Student: The target is the molybdopterin synthase catalytic subunit from Dimargaris, possibly just one domain of it: MTLSPLPPQSRNDVLLTADTLDFARVINQTRDPAAGAVGSFLGTTRDVFNGQPVEKLEYEAYVPMATKQLHAIIAEARQQWPLHHVSIAHRLGDCPVGEISVVIAVSSAHRQAALHAVEFLIQRLKETVPIWKKEVLGNGTGAWKENLEALAHRHHTPSSC

The starting nanobody, numbered sequentially like the target, is: QVQLQESGGGLVQAGGSLTLSCAVSGLTSSIETLGWFRQAPGKEREFVAAILVSYDVTYYTDSVKGRFTISRDNAKNTVFLQMNSLKPEDTAVYYCAARVGRGITFSDNPSNYDYWGQGTQVTVSS

Tutor: Every structure and outcome here is a computed prediction, and none comes from a binding measurement.

Student: What does p.Ser107Val do in the binder's CDR3?

Tutor: It is predicted to be deleterious. Ser107 hydrogen bonds to Asp13 on a target strand, whereas the valine variant has no reliable docked position. Valine has no hydroxyl to offer the carboxylate, which may be the problem.

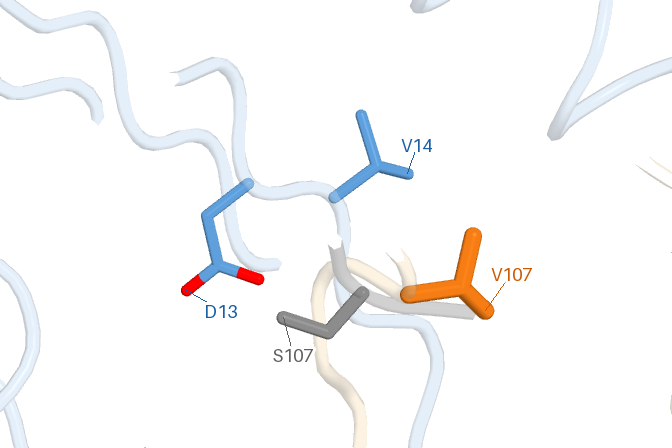
The p.Ser107Val variant laid onto the parent's pose near Asp13 and Val14, with the old side chain gray, the new one orange and target residues blue. In every panel, a dashed line is a polar contact in that particular model; the text goes by what most predictions agree on, which may be fewer bonds.

Student: And p.Ser107Gln at the same position?

Tutor: It also scores below the parent sequence, and its placement is uncertain. Glutamine can donate hydrogen bonds but is much longer than serine, so the contact with the target's Asp13 may need a short donor.

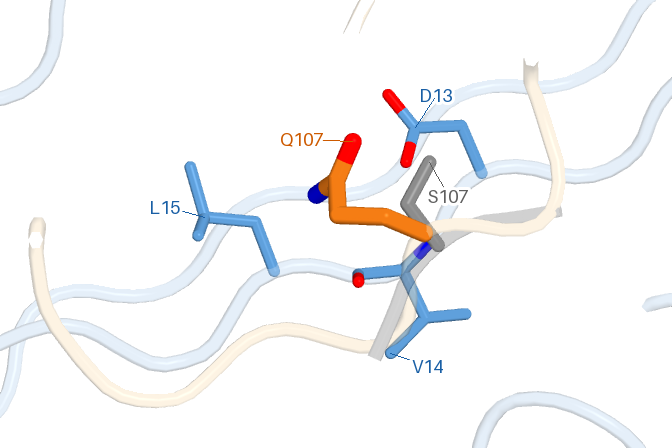
The p.Ser107Gln variant on the parent's pose, beside target Asp13, Val14 and Leu15.

Student: How does p.Gly103Leu fare, also in CDR3?

Tutor: This variant is a poorer predicted binder. Gly103 only brushes the target's Leu16 and Thr17. With leucine there is no dependable model of the complex, so I cannot point to a contact that explains the decline.

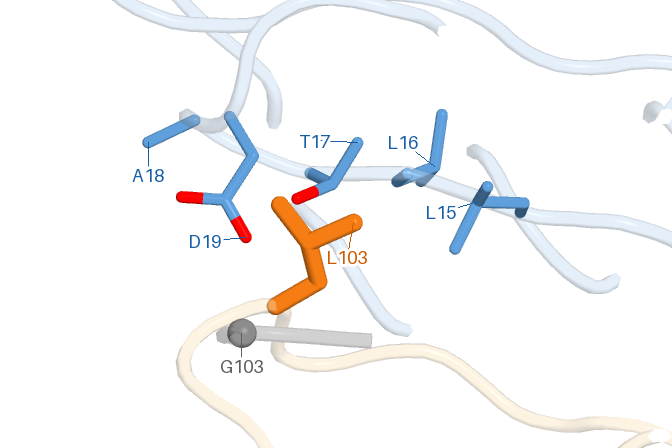
The p.Gly103Leu variant on the parent's pose, along target residues Leu15 to Asp19.

Student: What about the smaller p.Gly103Ala?

Tutor: That too is predicted to be deleterious. Glycine's light contact with the target's Leu16 and Thr17 again gives way to an uncertain pose. Neither nonpolar side chain helps, perhaps because each costs flexibility without adding a useful interaction.

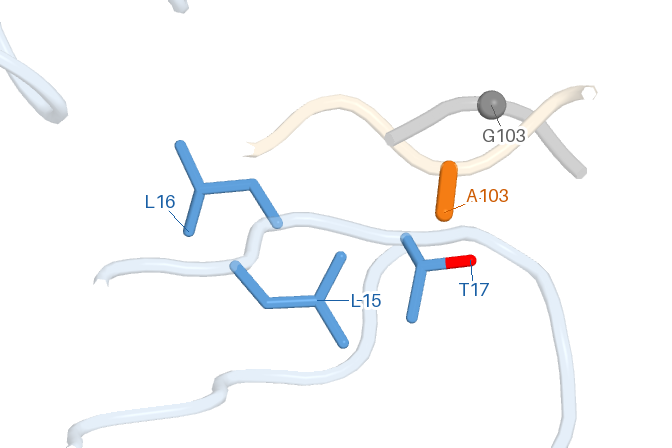
The p.Gly103Ala site with target Leu15, Leu16 and Thr17.

Student: What happens with p.Pro110Gln, further along CDR3?

Tutor: It is predicted to be neutral, and the parent sequence stays. Pro110 grazes the target's Arg11, and glutamine makes no lasting contact with the target. The position seems to contribute little.

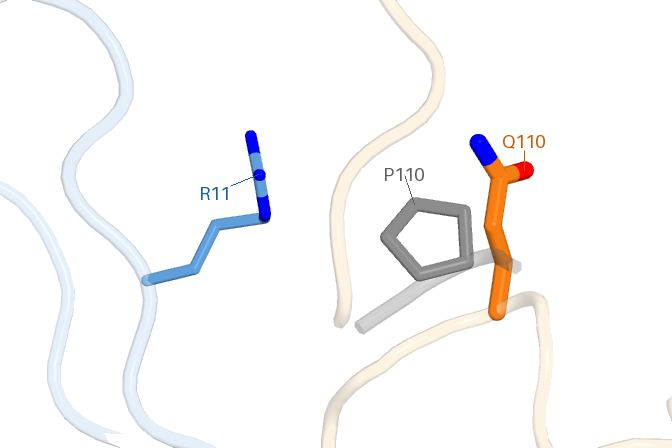
The p.Pro110Gln site with target Arg11.

Student: And p.Tyr55Asn, in CDR2?

Tutor: The variant scores below the parent sequence. Tyr55 rests against Val63 and Pro64 on a target helix, while the asparagine variant cannot be placed with confidence. A small polar amide is probably a poor replacement for a broad ring on that nonpolar surface.

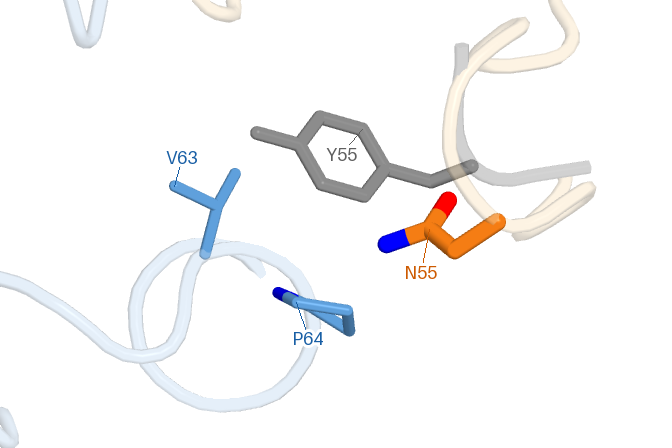
The p.Tyr55Asn site with target Val63 and Pro64.

Student: How does p.Gly103Asp in CDR3 compare?

Tutor: It is a far better predicted binder and becomes the parent sequence. Where glycine hardly met the target, Asp103 lies against Leu15 and hydrogen bonds to Thr17. The binder's Ile104 also gains packing on Leu16, and its Thr105 gains a hydrogen bond to the backbone of Val14.

Student: Why would aspartate differ from leucine and alanine?

Tutor: Its side chain can accept a hydrogen bond, which theirs cannot, and that may settle the loop along the target strand. The gain comes even though the target's Asp19 places another negative charge nearby.

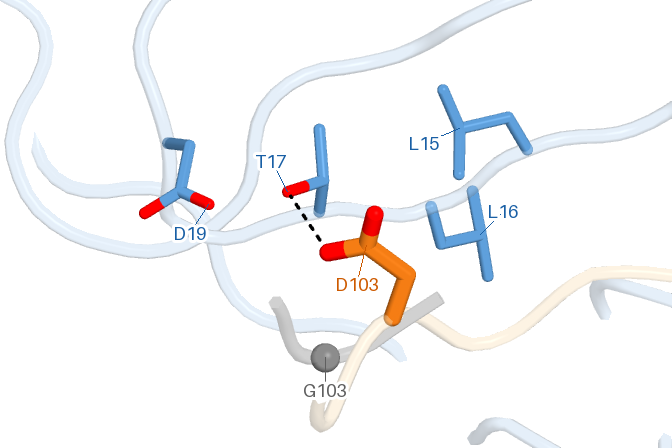
The p.Gly103Asp site with target Leu15, Leu16, Thr17 and Asp19.

Student: What does p.Ile104Val do next door?

Tutor: It is predicted to be deleterious. Ile104 forms a main-chain hydrogen bond with the target's Leu16 and packs against both Leu16 and Val63. The shorter valine keeps the bond and the Val63 contact but loses the packing on Leu16. That alone does not establish why it scores lower.

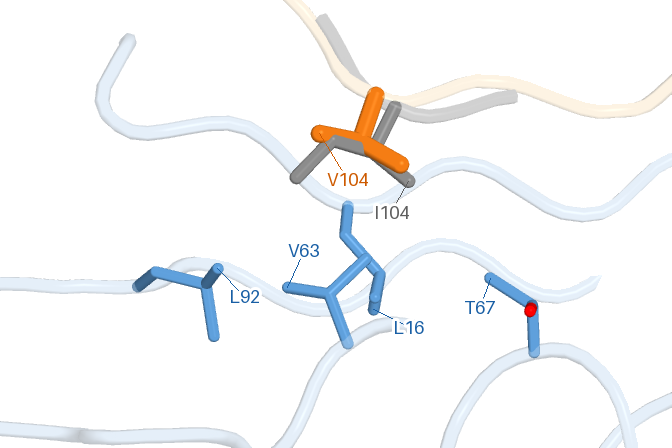
The p.Ile104Val site with target Leu16, Val63, Thr67 and Leu92.

Student: And p.Val57Ile, in CDR2?

Tutor: This gives a poorer predicted binder. Both valine and isoleucine sit against the target's Pro64, so the extra carbon finds no new partner, and the contacts leave the drop unexplained.

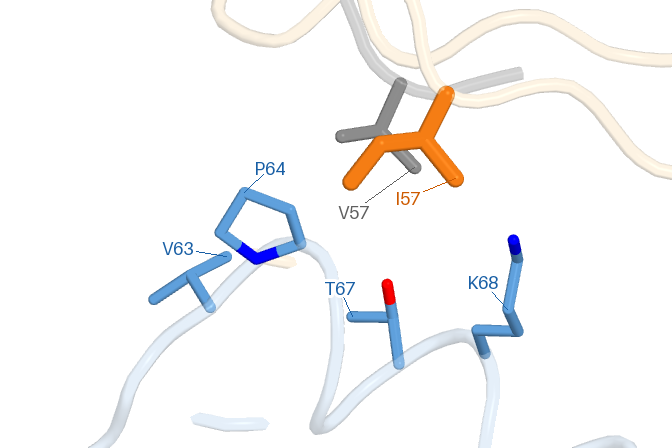
The p.Val57Ile site with target Val63, Pro64, Thr67 and Lys68.

Student: What is the outcome of p.Thr105Arg in CDR3?

Tutor: It scores above the parent sequence and is carried forward together with Asp103. Threonine hydrogen bonds to the backbone of the target's Val14, whereas arginine forms a salt bridge with Asp13 and leans on Leu15. The binder's Tyr59 also gains a hydrogen bond to the target's Asn12. Arginine plausibly suits this spot because its long stem can cover the leucine while its charged tip reaches the aspartate.

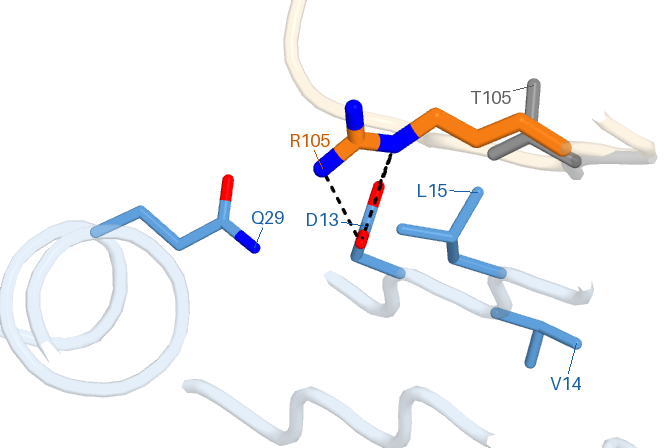
The p.Thr105Arg site with target Asp13, Val14, Leu15 and Gln29.

Student: How about p.Ser107Pro on that background?

Tutor: The substitution is predicted to be deleterious. Serine packs against and hydrogen bonds to the target's Asp13, but with proline the nanobody shifts and position 107 meets Leu3 instead. The binder's Phe47 also reaches Leu3, and its Thr58 and Tyr59 reach Met1. Meanwhile, binder Glu44 loses a salt bridge to target Arg11, and Tyr59 leaves Asn12 and His71. Like valine and glutamine, proline lacks serine's small hydroxyl group, which may help hold the original arrangement.

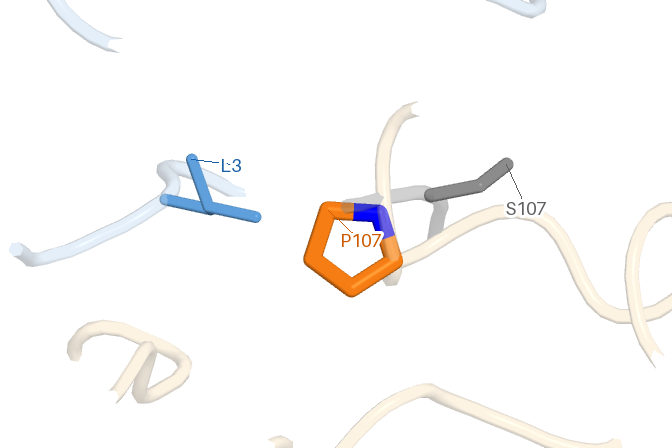
The p.Ser107Pro site near target Leu3, with the old binder laid onto the new pose.

Student: What comes of p.Asn112Ser, late in CDR3?

Tutor: It scores about level with the parent sequence and is not kept. Asn112 hydrogen bonds to the target's Asp13 and Gln29, while serine only skims Asp13. The binder's Arg105 picks up a hydrogen bond to Gln29, and its Val57 gains contact with Lys68, which may offset the loss.

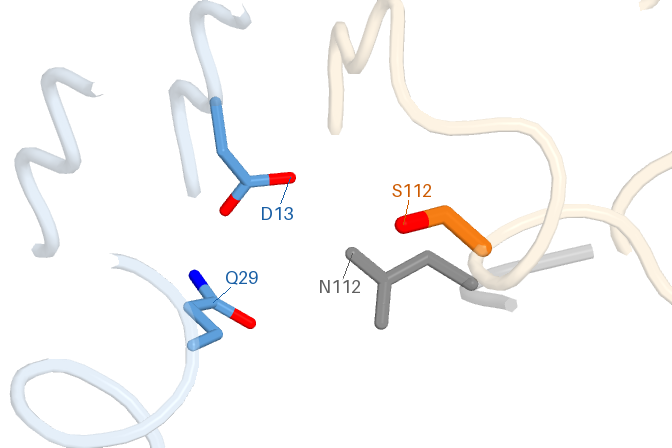
The p.Asn112Ser site with target Asp13 and Gln29.

Student: And p.Leu52Asn, in CDR2?

Tutor: It scores below the parent sequence. Leu52 has only slight contact with the target's Val63 and Thr67, and asparagine has no persistent contact at all. The binder's Phe106 also loses its packing against target His71, so the leucine may matter indirectly, by supporting CDR3.

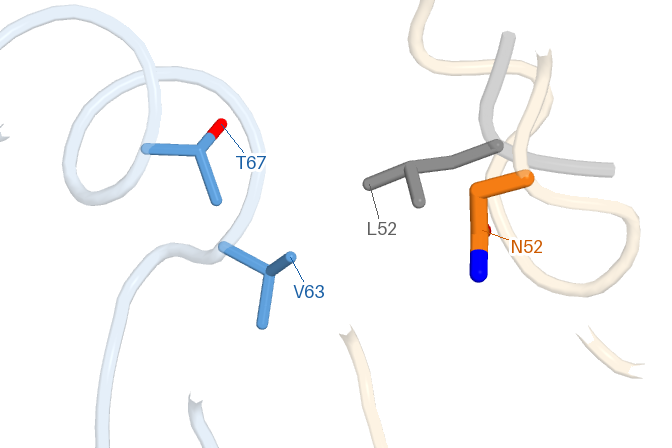
The p.Leu52Asn site with target Val63 and Thr67.

Student: What does p.Asp108Glu do in CDR3?

Tutor: It is predicted to be strongly beneficial and joins Asp103 and Arg105 in the parent sequence. Yet both acids pack against the target's Arg11 and Asn12, pair main chain to main chain with Asn12, and make a further hydrogen bond to its backbone. Elsewhere, binder Arg105 gains a hydrogen bond to Gln29, and Ser107 loses its packing on Asp13. The longer side chain might make the same interactions with less strain, but the contacts do not account for so large a gain.

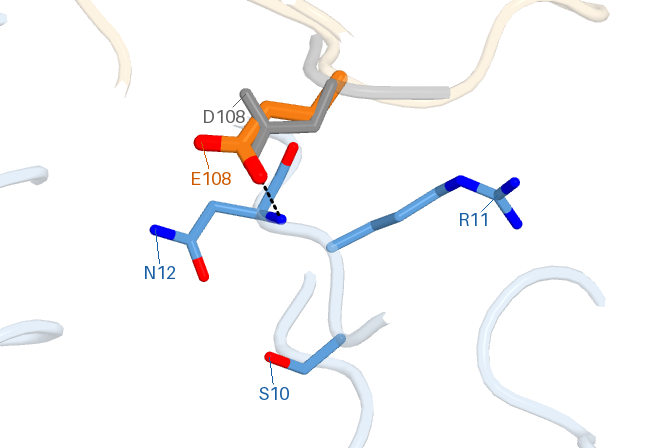
The p.Asp108Glu site with target Ser10, Arg11 and Asn12.

Student: How does p.Phe106Leu fare in the same loop?

Tutor: The prediction is neutral, so phenylalanine stays. Leucine preserves the main-chain hydrogen bond with the target's Val14 and the packing against Thr67 and His71, and its backbone adds a hydrogen bond to His71. The binder's Tyr59 also bonds to His71, and Ser107 regains its packing on Asp13. A bulky nonpolar side chain appears sufficient here, aromatic or not.

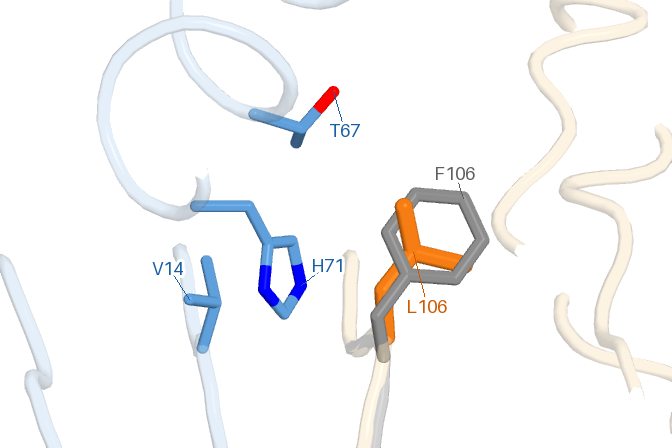
The p.Phe106Leu site with target Val14, Thr67 and His71.

Student: What about p.Glu108Val?

Tutor: That variant is a far poorer predicted binder. Glu108 lies against the target's Arg11 and Asn12 and hydrogen bonds to the Asn12 backbone, but valine leaves no trustworthy pose. It lacks the carboxylate that aspartate and glutamate share, which suggests that a polar acceptor matters beside this positively charged end of the strand.

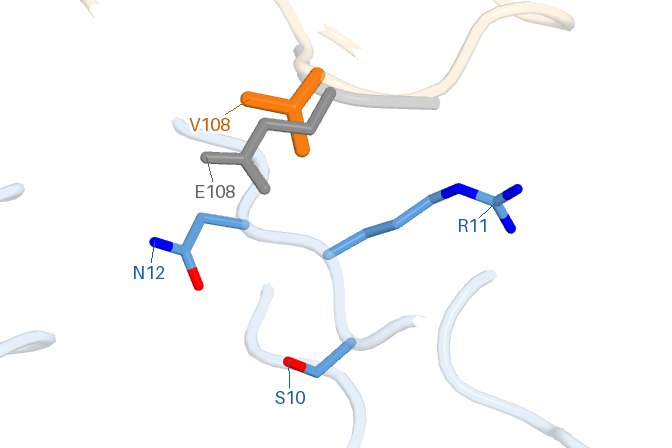
The p.Glu108Val variant on the parent's pose, beside target Ser10, Arg11 and Asn12.

Student: And p.Ile104Asn?

Tutor: It is predicted to be neutral, and isoleucine is retained. Asparagine keeps the main-chain bond to the target's Leu16 and the contact with Val63, while giving up the packing on Leu16. Valine shows the same pattern yet scores below its parent sequence, so that packing cannot by itself explain the outcomes here.

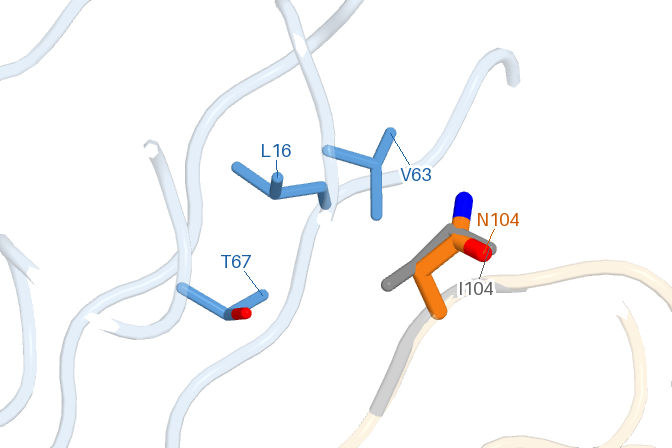
The p.Ile104Asn site with target Leu16, Val63 and Thr67.

Student: Which design is best overall?

Tutor: The one combining p.Gly103Asp, p.Thr105Arg and p.Asp108Glu. It is a far better predicted binder than the starting nanobody, and its interface is modelled with confidence.

Its sequence is: QVQLQESGGGLVQAGGSLTLSCAVSGLTSSIETLGWFRQAPGKEREFVAAILVSYDVTYYTDSVKGRFTISRDNAKNTVFLQMNSLKPEDTAVYYCAARVGRDIRFSENPSNYDYWGQGTQVTVSS

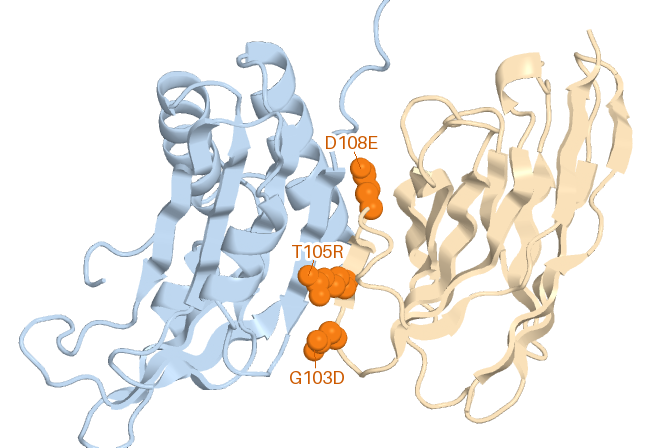
The whole final complex, with the target pale blue, the binder pale orange and the side chains that differ from the start as orange spheres.

Student: So what does this target want from a binder?

Tutor: The predictions favor a CDR3 that runs along the target strand from Arg11 to Thr17, with binder positions 104, 106 and 108 making main-chain hydrogen bonds to Leu16, Val14 and Asn12. Along that loop, they favor aspartate at 103 to bond with Thr17, arginine at 105 to pair with Asp13, a small serine at 107 to bond with Asp13 too, and an acid at 108, preferably glutamate.

Against the target's helical surface, they favor a bulky nonpolar residue at 106 for Thr67 and His71, with Tyr55 covering Val63 and Pro64, Val57 on Pro64, and Leu52 in apparent support. The binder's Glu44 and Tyr59 add contacts with Arg11, Asn12 and His71. There is some latitude for glutamine at 110, serine at 112 and asparagine at 104.

The predictions argue against leucine or alanine at 103, valine, glutamine or proline at 107, asparagine at 52 or 55, and especially valine at 108. Even conservative substitutions need care, since valine at 104 and isoleucine at 57 both give poorer predicted binders.